User: The target is a plasmid stabilization system protein.

Target sequence: MAQYNILILQTAEIELQEAYEWYEKRKTGLGNRFIAEISGCLNSVADNPYKFAQRYGRVFRFAPLPVFPFVVAYRTMEEKRIIHVVSIFHTSRNPKKFYT

Starting nanobody, numbered sequentially along the chain: EVQLVESGGGLVQPGGSLTLSCAASGSDFSLYSMAWYRQAPGKKRELVAGITFFGRTLYMDSVKGRFTISRDNAKNSVYLQMNSLRAEDTAVYYCTASRSSNLRDTELAYWGQGTLVTVSS

The predicted pose of the binder on its target:
Amino acid sequence: MAQYNILILQTAEIELQEAYEWYEKRKTGLGNRFIAEISGCLNSVADNPYKFAQRYGRVFRFAPLPVFPFVVAYRTMEEKRIIHVVSIFHTSRNPKKFYT
Amino acid sequence: EVQLVESGGGLVQPGGSLTLSCAASGSDFSLYSMAWYRQAPGKKRELVAGITFFGRTLYMDSVKGRFTISRDNAKNSVYLQMNSLRAEDTAVYYCTASRSSNLRDTELAYWGQGTLVTVSS
Repeated sequence: MAQYNILILQTAEIELQEAYEWYEKRKTGLGNRFIAEISGCLNSVADNPYKFAQRYGRVFRFAPLPVFPFVVAYRTMEEKRIIHVVSIFHTSRNPKKFYT
Repeated sequence: EVQLVESGGGLVQPGGSLTLSCAASGSDFSLYSMAWYRQAPGKKRELVAGITFFGRTLYMDSVKGRFTISRDNAKNSVYLQMNSLRAEDTAVYYCTASRSSNLRDTELAYWGQGTLVTVSS
């Protein structure tokens, strides 16, 4: 089956860069492990974007990372088979911006 | 803004090998998909090989088994190992970078200046 295409939106890119730098400051190589988990998560989402539950108003789906306490927020543009990654955020943060 | 600089082009005999390199600057590119395009004189620019930010690769049929794309995110670099070179591989080779996993979508891509590969006796 053809995989969906991923587009990482600028807001999510900034969040990823900030998290990467934070983890690398704690320990050399930890940011690389974080990015590896992100890449694995995005590969899984690209294979089946409906695998993860919708929350907060049915537009966005949320994929948790296995080890790092972060969630990937995305939406699927089904007609073009493109997935927009809209945010990467820490599990302790308030997700109310997705209540639409 | 990403800037891309290709290197490693040159003159090589048929059957020879070259390694092309593309160094990115201006941003961390570990979440960019990277690709090599080529353009021979009088021909359209065509995708040669690509690698997504999550490691999936794509090759045009005529280079499968001869060319290998790889990336080193620690060095912000992508490489194209070209083996068993043929005269028809002669072209200017361009590096691209995009936040899309669609290796054929260049609408939001950054492009390098190109490096010339000449395969000739």

All structures and binding outcomes here are computed rather than measured.

What does Phe53Val + Ser100Gly do to the binder?

Model: Phe53 in CDR2 rests against target Ile6, Ile8 and Leu42, while Ser100 in CDR3 grazes target Ile6 and Leu7. Computed binding goes down sharply, and no reliable pose emerges. Lost hydrophobic bulk or a floppier CDR3 could each be responsible.

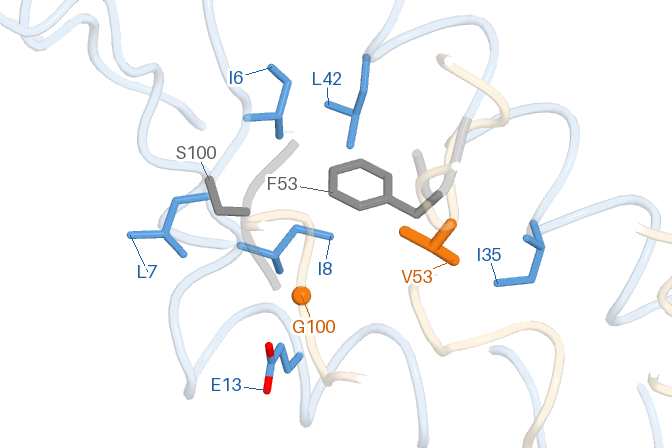
Phe53Val + Ser100Gly near target Ile6, Leu7, Ile8 and Leu42, with old side chains gray, new ones orange and target residues blue. Only one of the repeated predictions is pictured each time, with dashes for its possible hydrogen bonds; some don't hold up in repeat predictions, and the text doesn't count them.

User: What about Phe53Asn alone?

Model: This removes the same ring from target Ile6, Ile8 and Leu42. The design ranks lower than its parent, the starting nanobody. Asn53 only brushes target Ile8 and Ser39, and new hydrogen bonds elsewhere do not compensate. A polar amide probably suits this greasy patch poorly.

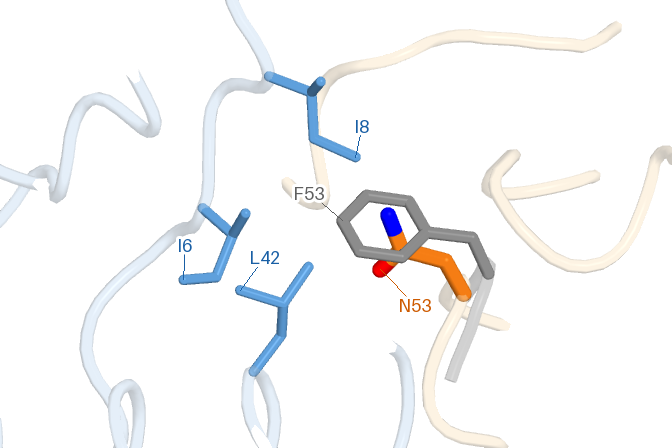
Phe53Asn beside target Ile6, Ile8 and Leu42.

User: And Phe54Met, one position along?

Model: Phe54 lies against target Ser39 and Asn43. With methionine, computed binding goes up, and this design becomes the parent. Met54 contacts target Ile6, Leu42, Asn43 and Ala46, and its backbone hydrogen-bonds to that asparagine. The flexible chain seems to reach nonpolar surface that the rigid ring misses.

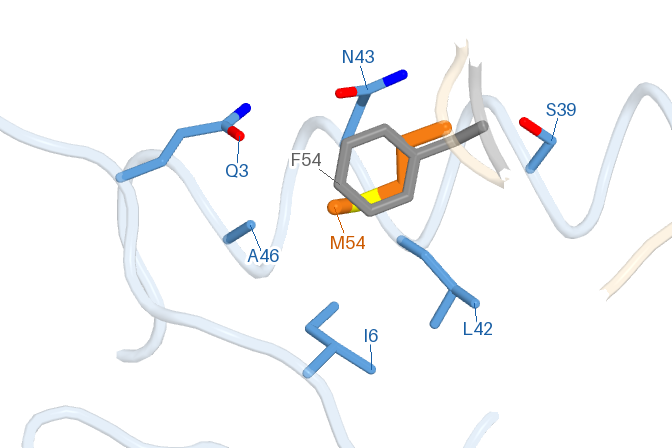
Phe54Met with target Ile6, Ser39, Leu42, Asn43 and Ala46.

User: How does Ser30Phe fare?

Model: Ser30 in CDR1 touches target Ile35. The design ranks far lower, with no dependable placement on the target. The neighboring surface is hydrophobic, but a phenyl ring may be too large here.

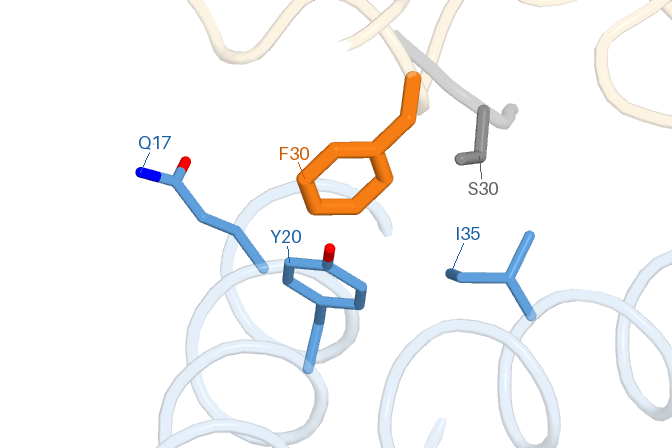
Ser30Phe near target Gln17, Tyr20 and Ile35.

User: What happens with Ser30Ile + Leu103Pro?

Model: Ser30 sits against target Ile35, and Leu103 in CDR3 has no lasting target contact. Computed binding drops steeply, and the pose is uncertain. Proline could distort CDR3 by restricting its backbone, but the pair does not reveal which mutation is responsible.

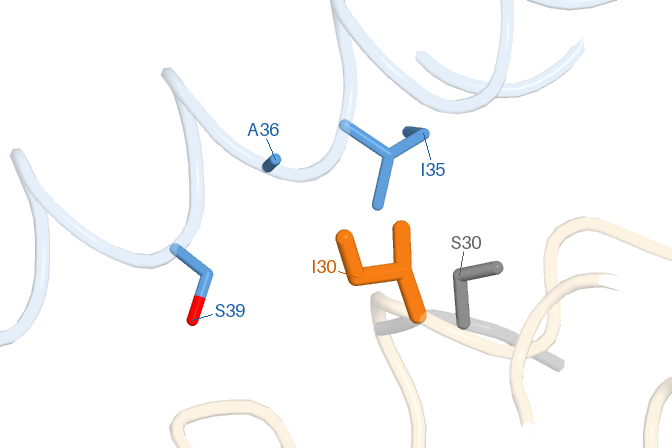
Ser30Ile laid onto the parent's pose, near target Ile35, Ala36 and Ser39.

User: And Phe53Thr + Ser101Val?

Model: In this parent, Phe53 covers its hydrophobic patch and hydrogen-bonds through its backbone to target Ser39. Ser101 in CDR3 bonds to target Asn5 and the backbone of target Ile6. This design ranks far lower and yields no trustworthy complex. Adding a hydroxyl at a greasy site and removing one from a polar site could both hurt.

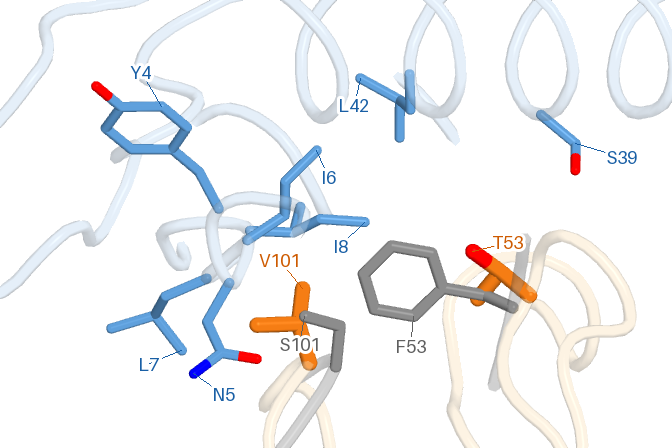
Phe53Thr + Ser101Val overlaid on the parent's pose, with target Asn5, Ile6, Ile8 and Leu42.

User: What does Tyr32Met do?

Model: Tyr32 in CDR1 hydrogen-bonds to target Glu13. Computed binding goes down a long way, leaving no clear pose to inspect. Methionine lacks both the hydroxyl and the ring, so the hydrogen bond need not be the cause; the ring may help shape the loop.

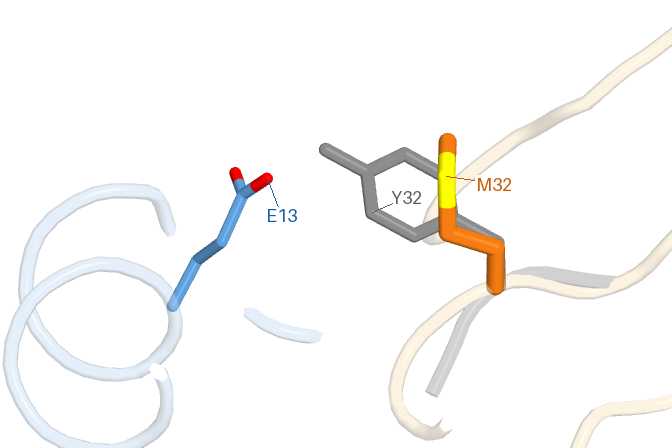
Tyr32Met placed on the parent's pose, beside target Glu13.

User: How about Phe53Val + Met54Ile?

Model: Between them, these CDR2 residues cover target Ile6, Ile8, Leu42, Asn43 and Ala46. The design ranks far below the parent and cannot be placed reliably. Both replacements are hydrophobic, which suggests that reach and shape matter too.

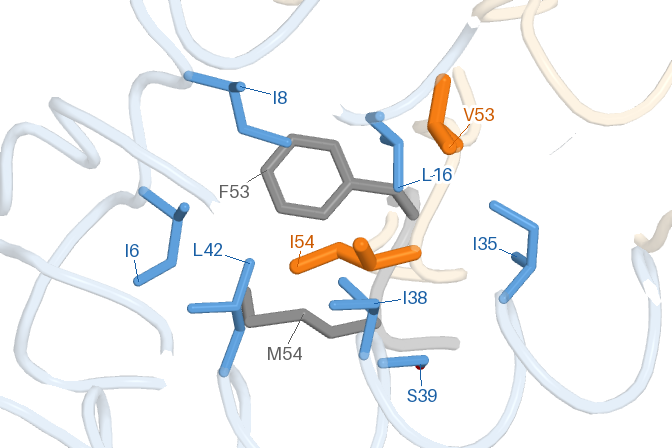
Phe53Val + Met54Ile among target Ile6, Ile8, Ser39 and Leu42.

User: What comes of Met54Val + Arg99Thr?

Model: Met54 touches target Ile6, Leu42, Asn43 and Ala46. Arg99 in CDR3 pairs with the backbone of target Ile8 and forms a salt bridge with target Glu13. Computed binding falls heavily. Val54 retains only target Leu42 and Asn43, while Thr99 keeps the backbone bonds but loses the salt bridge. Either loss might explain the fall.

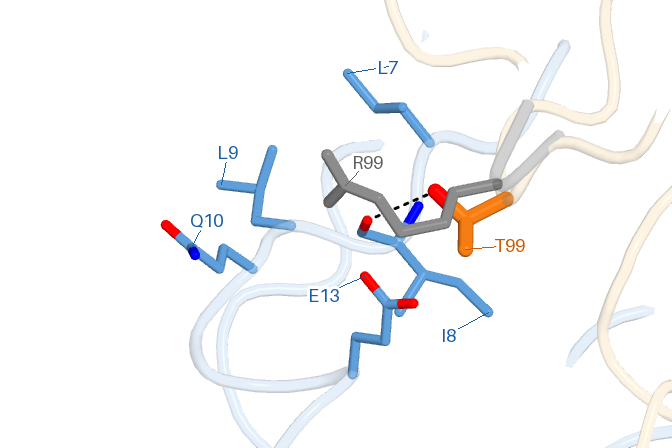
Arg99Thr near target Ile8, Gln10 and Glu13.

User: And Arg99His + Asn102Thr?

Model: Arg99 holds target Ile8 and Glu13, and Asn102, also in CDR3, leans on target Asn5. The pair ranks far lower, without a credible pose. Histidine is shorter than arginine and mostly neutral, so losing the charge pair is plausible, though Thr102 may contribute.

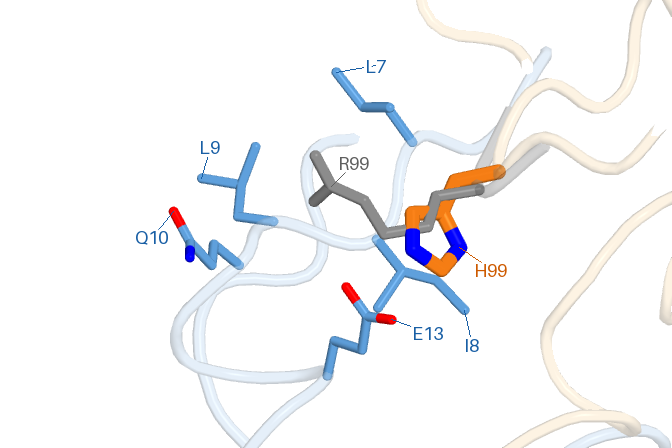
Arg99His superimposed on the parent's pose, with target Ile8 and Glu13.

User: What about Asp28Lys + Ser101Thr?

Model: Asp28 in CDR1 touches target Tyr20 and bonds through its backbone to target Gln17; Ser101 bonds to target Asn5 and Ile6. Computed binding goes up, making this the new parent. Both positions keep those bonds, and Lys28 now lies along target Gln17. Binder Asn102 gains a backbone bond to target Asn5, while Met54 loses its bond to target Asn43. Lysine may suit this acidic target helix, and threonine preserves the hydroxyl, but neither can be credited alone.

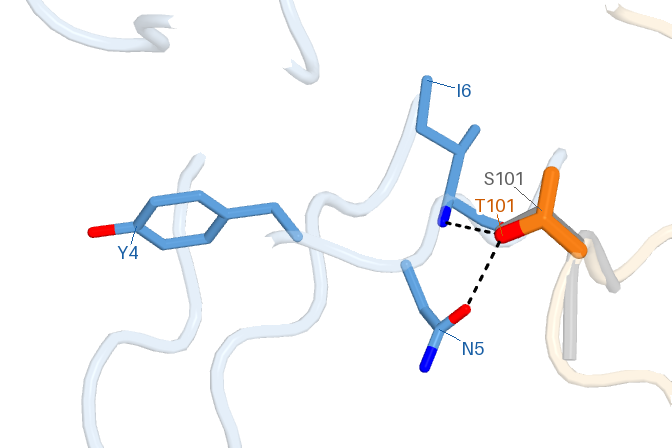
Ser101Thr alongside target Tyr4, Asn5 and Ile6.

User: How does Phe53Tyr + Thr101Val compare?

Model: Phe53 sits on target Ile6, Ile8 and Leu42, and Thr101 bonds to target Asn5 and Ile6. The design ranks far lower, and its pose is unresolved. One mutation adds a hydroxyl at the hydrophobic patch and the other deletes one beside hydrogen-bond partners, so either could be costly.

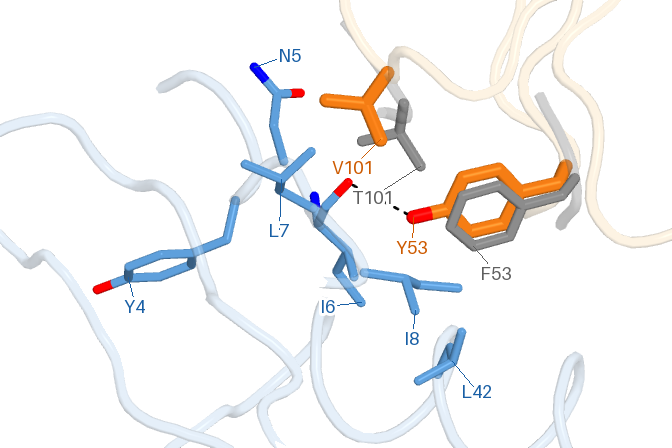
Phe53Tyr + Thr101Val with target Asn5, Ile6, Ile8 and Leu42.

User: What does Arg56Phe change?

Model: Arg56 in CDR2 hydrogen-bonds to target Asn43 and forms a salt bridge with target Asp47. Computed binding goes down sharply, and no convincing complex is predicted. A phenyl group can make neither interaction, suggesting that this site needs a polar partner.

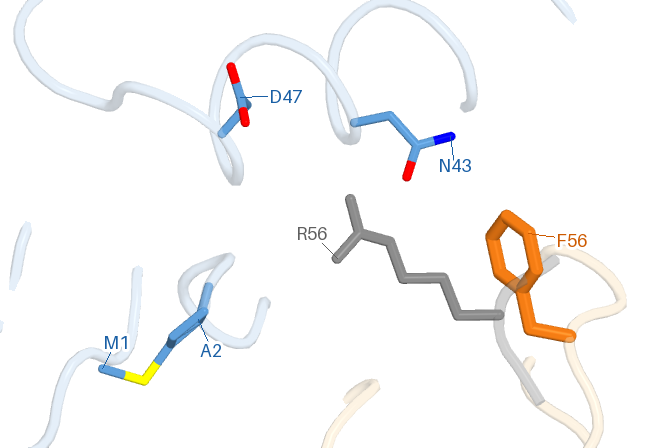
Arg56Phe near target Asn43 and Asp47.

User: And Ser27Thr + Arg99His?

Model: Ser27 in CDR1 skims target Gln17, while Arg99 engages target Ile8 and Glu13. This ranks lower than the parent. Thr27 stays peripheral. His99 keeps the backbone pairing with target Ile8 but loses another hydrogen bond there and the salt bridge, and binder Lys28, Met54 and Asn102 also shed contacts. Losing arginine is the likelier cause, though it is not isolated.

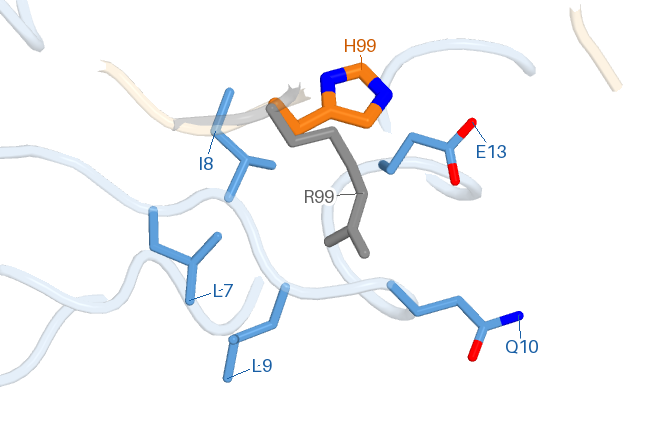
Arg99His beside target Ile8, Gln10 and Glu13.

User: What happens with Arg56Tyr + Thr101Ile?

Model: Arg56 interacts with target Asn43 and Asp47, and Thr101 with target Asn5 and Ile6. Computed binding falls a long way, with no reliable geometry to read. A ring may fit poorly at 56, and isoleucine trades the hydroxyl at 101 for bulk; their shares are unknown.

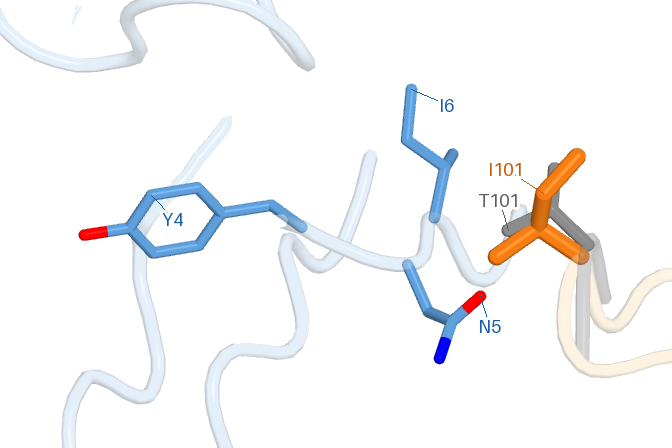
Thr101Ile laid onto the parent's pose, near target Tyr4, Asn5 and Ile6.

User: How about Glu107Asp?

Model: Glu107 in CDR3 makes no persistent contact with the target. Computed binding is about level, so the parent stays. Asp107 is likewise out of contact, which probably explains the indifference, although binder Asn102 loses its backbone bond to target Asn5.

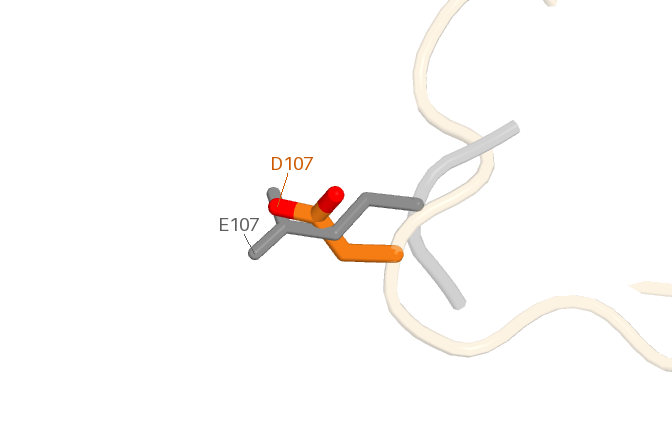
Glu107Asp, with no target residue close enough to draw.

User: What does Phe53Ile do?

Model: Phe53 contacts target Ile6, Ile8 and Leu42, with a backbone bond to target Ser39. The design ranks about the same and is not carried forward. Ile53 keeps only target Ile8 and the Ser39 bond. Elsewhere, binder Tyr32, Arg99 and Thr101 gain packing, while Arg56 loses its salt bridge and Asn102 its backbone bond. A sizeable aliphatic side chain can apparently stand in for the ring.

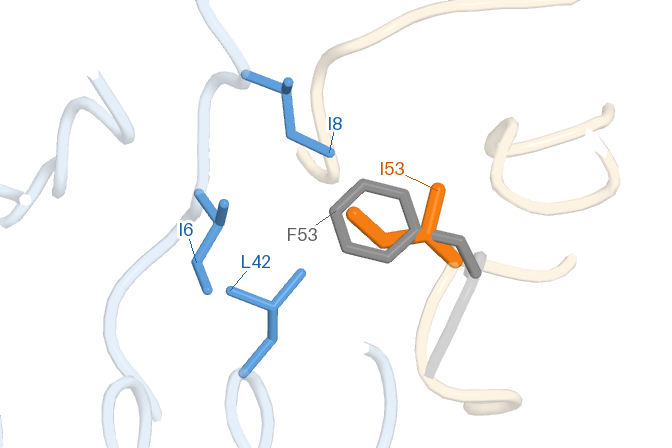
Phe53Ile with target Ile6, Ile8 and Leu42.

User: And Ser30Ile + Thr101Ser?

Model: Ser30 only grazes target Ile35 in this parent, and Thr101 bonds to target Asn5 and Ile6. The design ranks higher and becomes the parent. Ile30 nestles against target Gln17, Tyr20 and Ile35, while the restored Ser101 keeps the bonds and presses against target Ile6. Binder Leu108 picks up target Leu7, though Met54 and Asn102 give up some contact. Better filling at 30 is a plausible but unisolated cause, and it points to proline as the likelier problem in Ser30Ile + Leu103Pro.

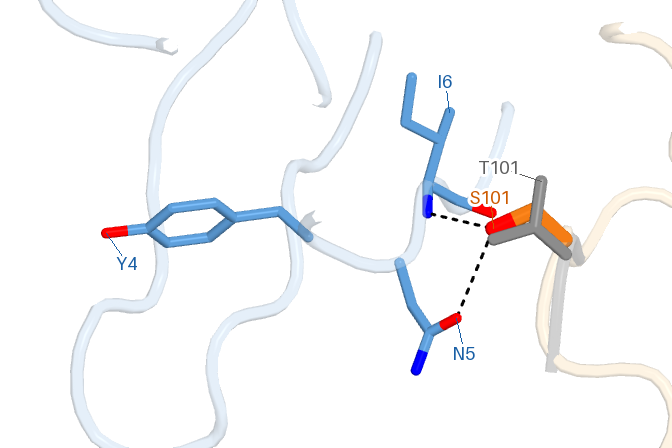
Thr101Ser next to target Tyr4, Asn5 and Ile6.

User: What about Tyr32Phe + Arg56Asn?

Model: Tyr32 touches and hydrogen-bonds to target Glu13. Arg56 bonds to target Gln3 and Asn43 and pairs with target Asp47. Computed binding is essentially unchanged, and the parent is kept. Phe32 has no stable target contact, while Asn56 keeps the hydrogen bonds without the salt bridge. The ring at 32 and hydrogen bonding at 56 therefore seem more important than the hydroxyl or the charge.

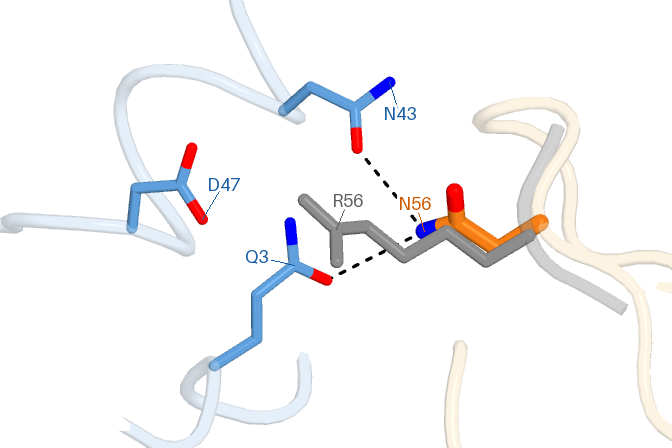
Arg56Asn near target Gln3, Asn43 and Asp47.

User: Which design ranks highest overall?

Model: The one carrying Asp28Lys + Ser30Ile + Phe54Met, with position 101 back to serine. Its computed binding is far above the start's, and its interface is predicted with moderate confidence.

Its sequence is: EVQLVESGGGLVQPGGSLTLSCAASGSKFILYSMAWYRQAPGKKRELVAGITFMGRTLYMDSVKGRFTISRDNAKNSVYLQMNSLRAEDTAVYYCTASRSSNLRDTELAYWGQGTLVTVSS

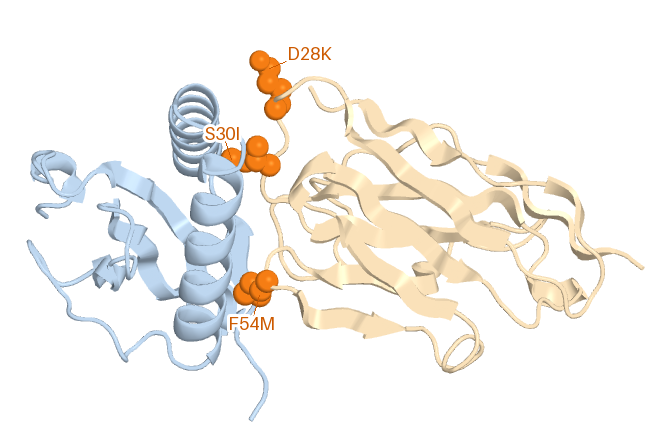
The final complex, with the target pale blue, the binder pale orange and side chains that differ from the start as orange spheres.

User: What does this target want from a binder?

Model: In CDR2, the predictions favor a hydrophobic center: phenylalanine or isoleucine at 53 by target Ile8, and methionine at 54 reaching target Leu42 and Ala46. Beside it, they favor a hydrogen-bonding arginine or asparagine at 56 for target Gln3 and Asn43.

In CDR3, they favor backbone pairing with the target strand at Ile6 and Ile8, with arginine at 99 facing target Glu13 and a small hydroxyl side chain at 101. In CDR1, they favor an aromatic ring at 32, isoleucine at 30 against target Tyr20 and Ile35, and lysine at 28, although those last two appear only in paired mutations.

The predictions argue against a small polar residue at 53, phenylalanine at 30 or 56, and methionine at 32. On the weaker evidence of pairs, they also discourage valine at 53 or 54, replacing Arg99, losing the hydroxyl at 101 and placing proline at 103.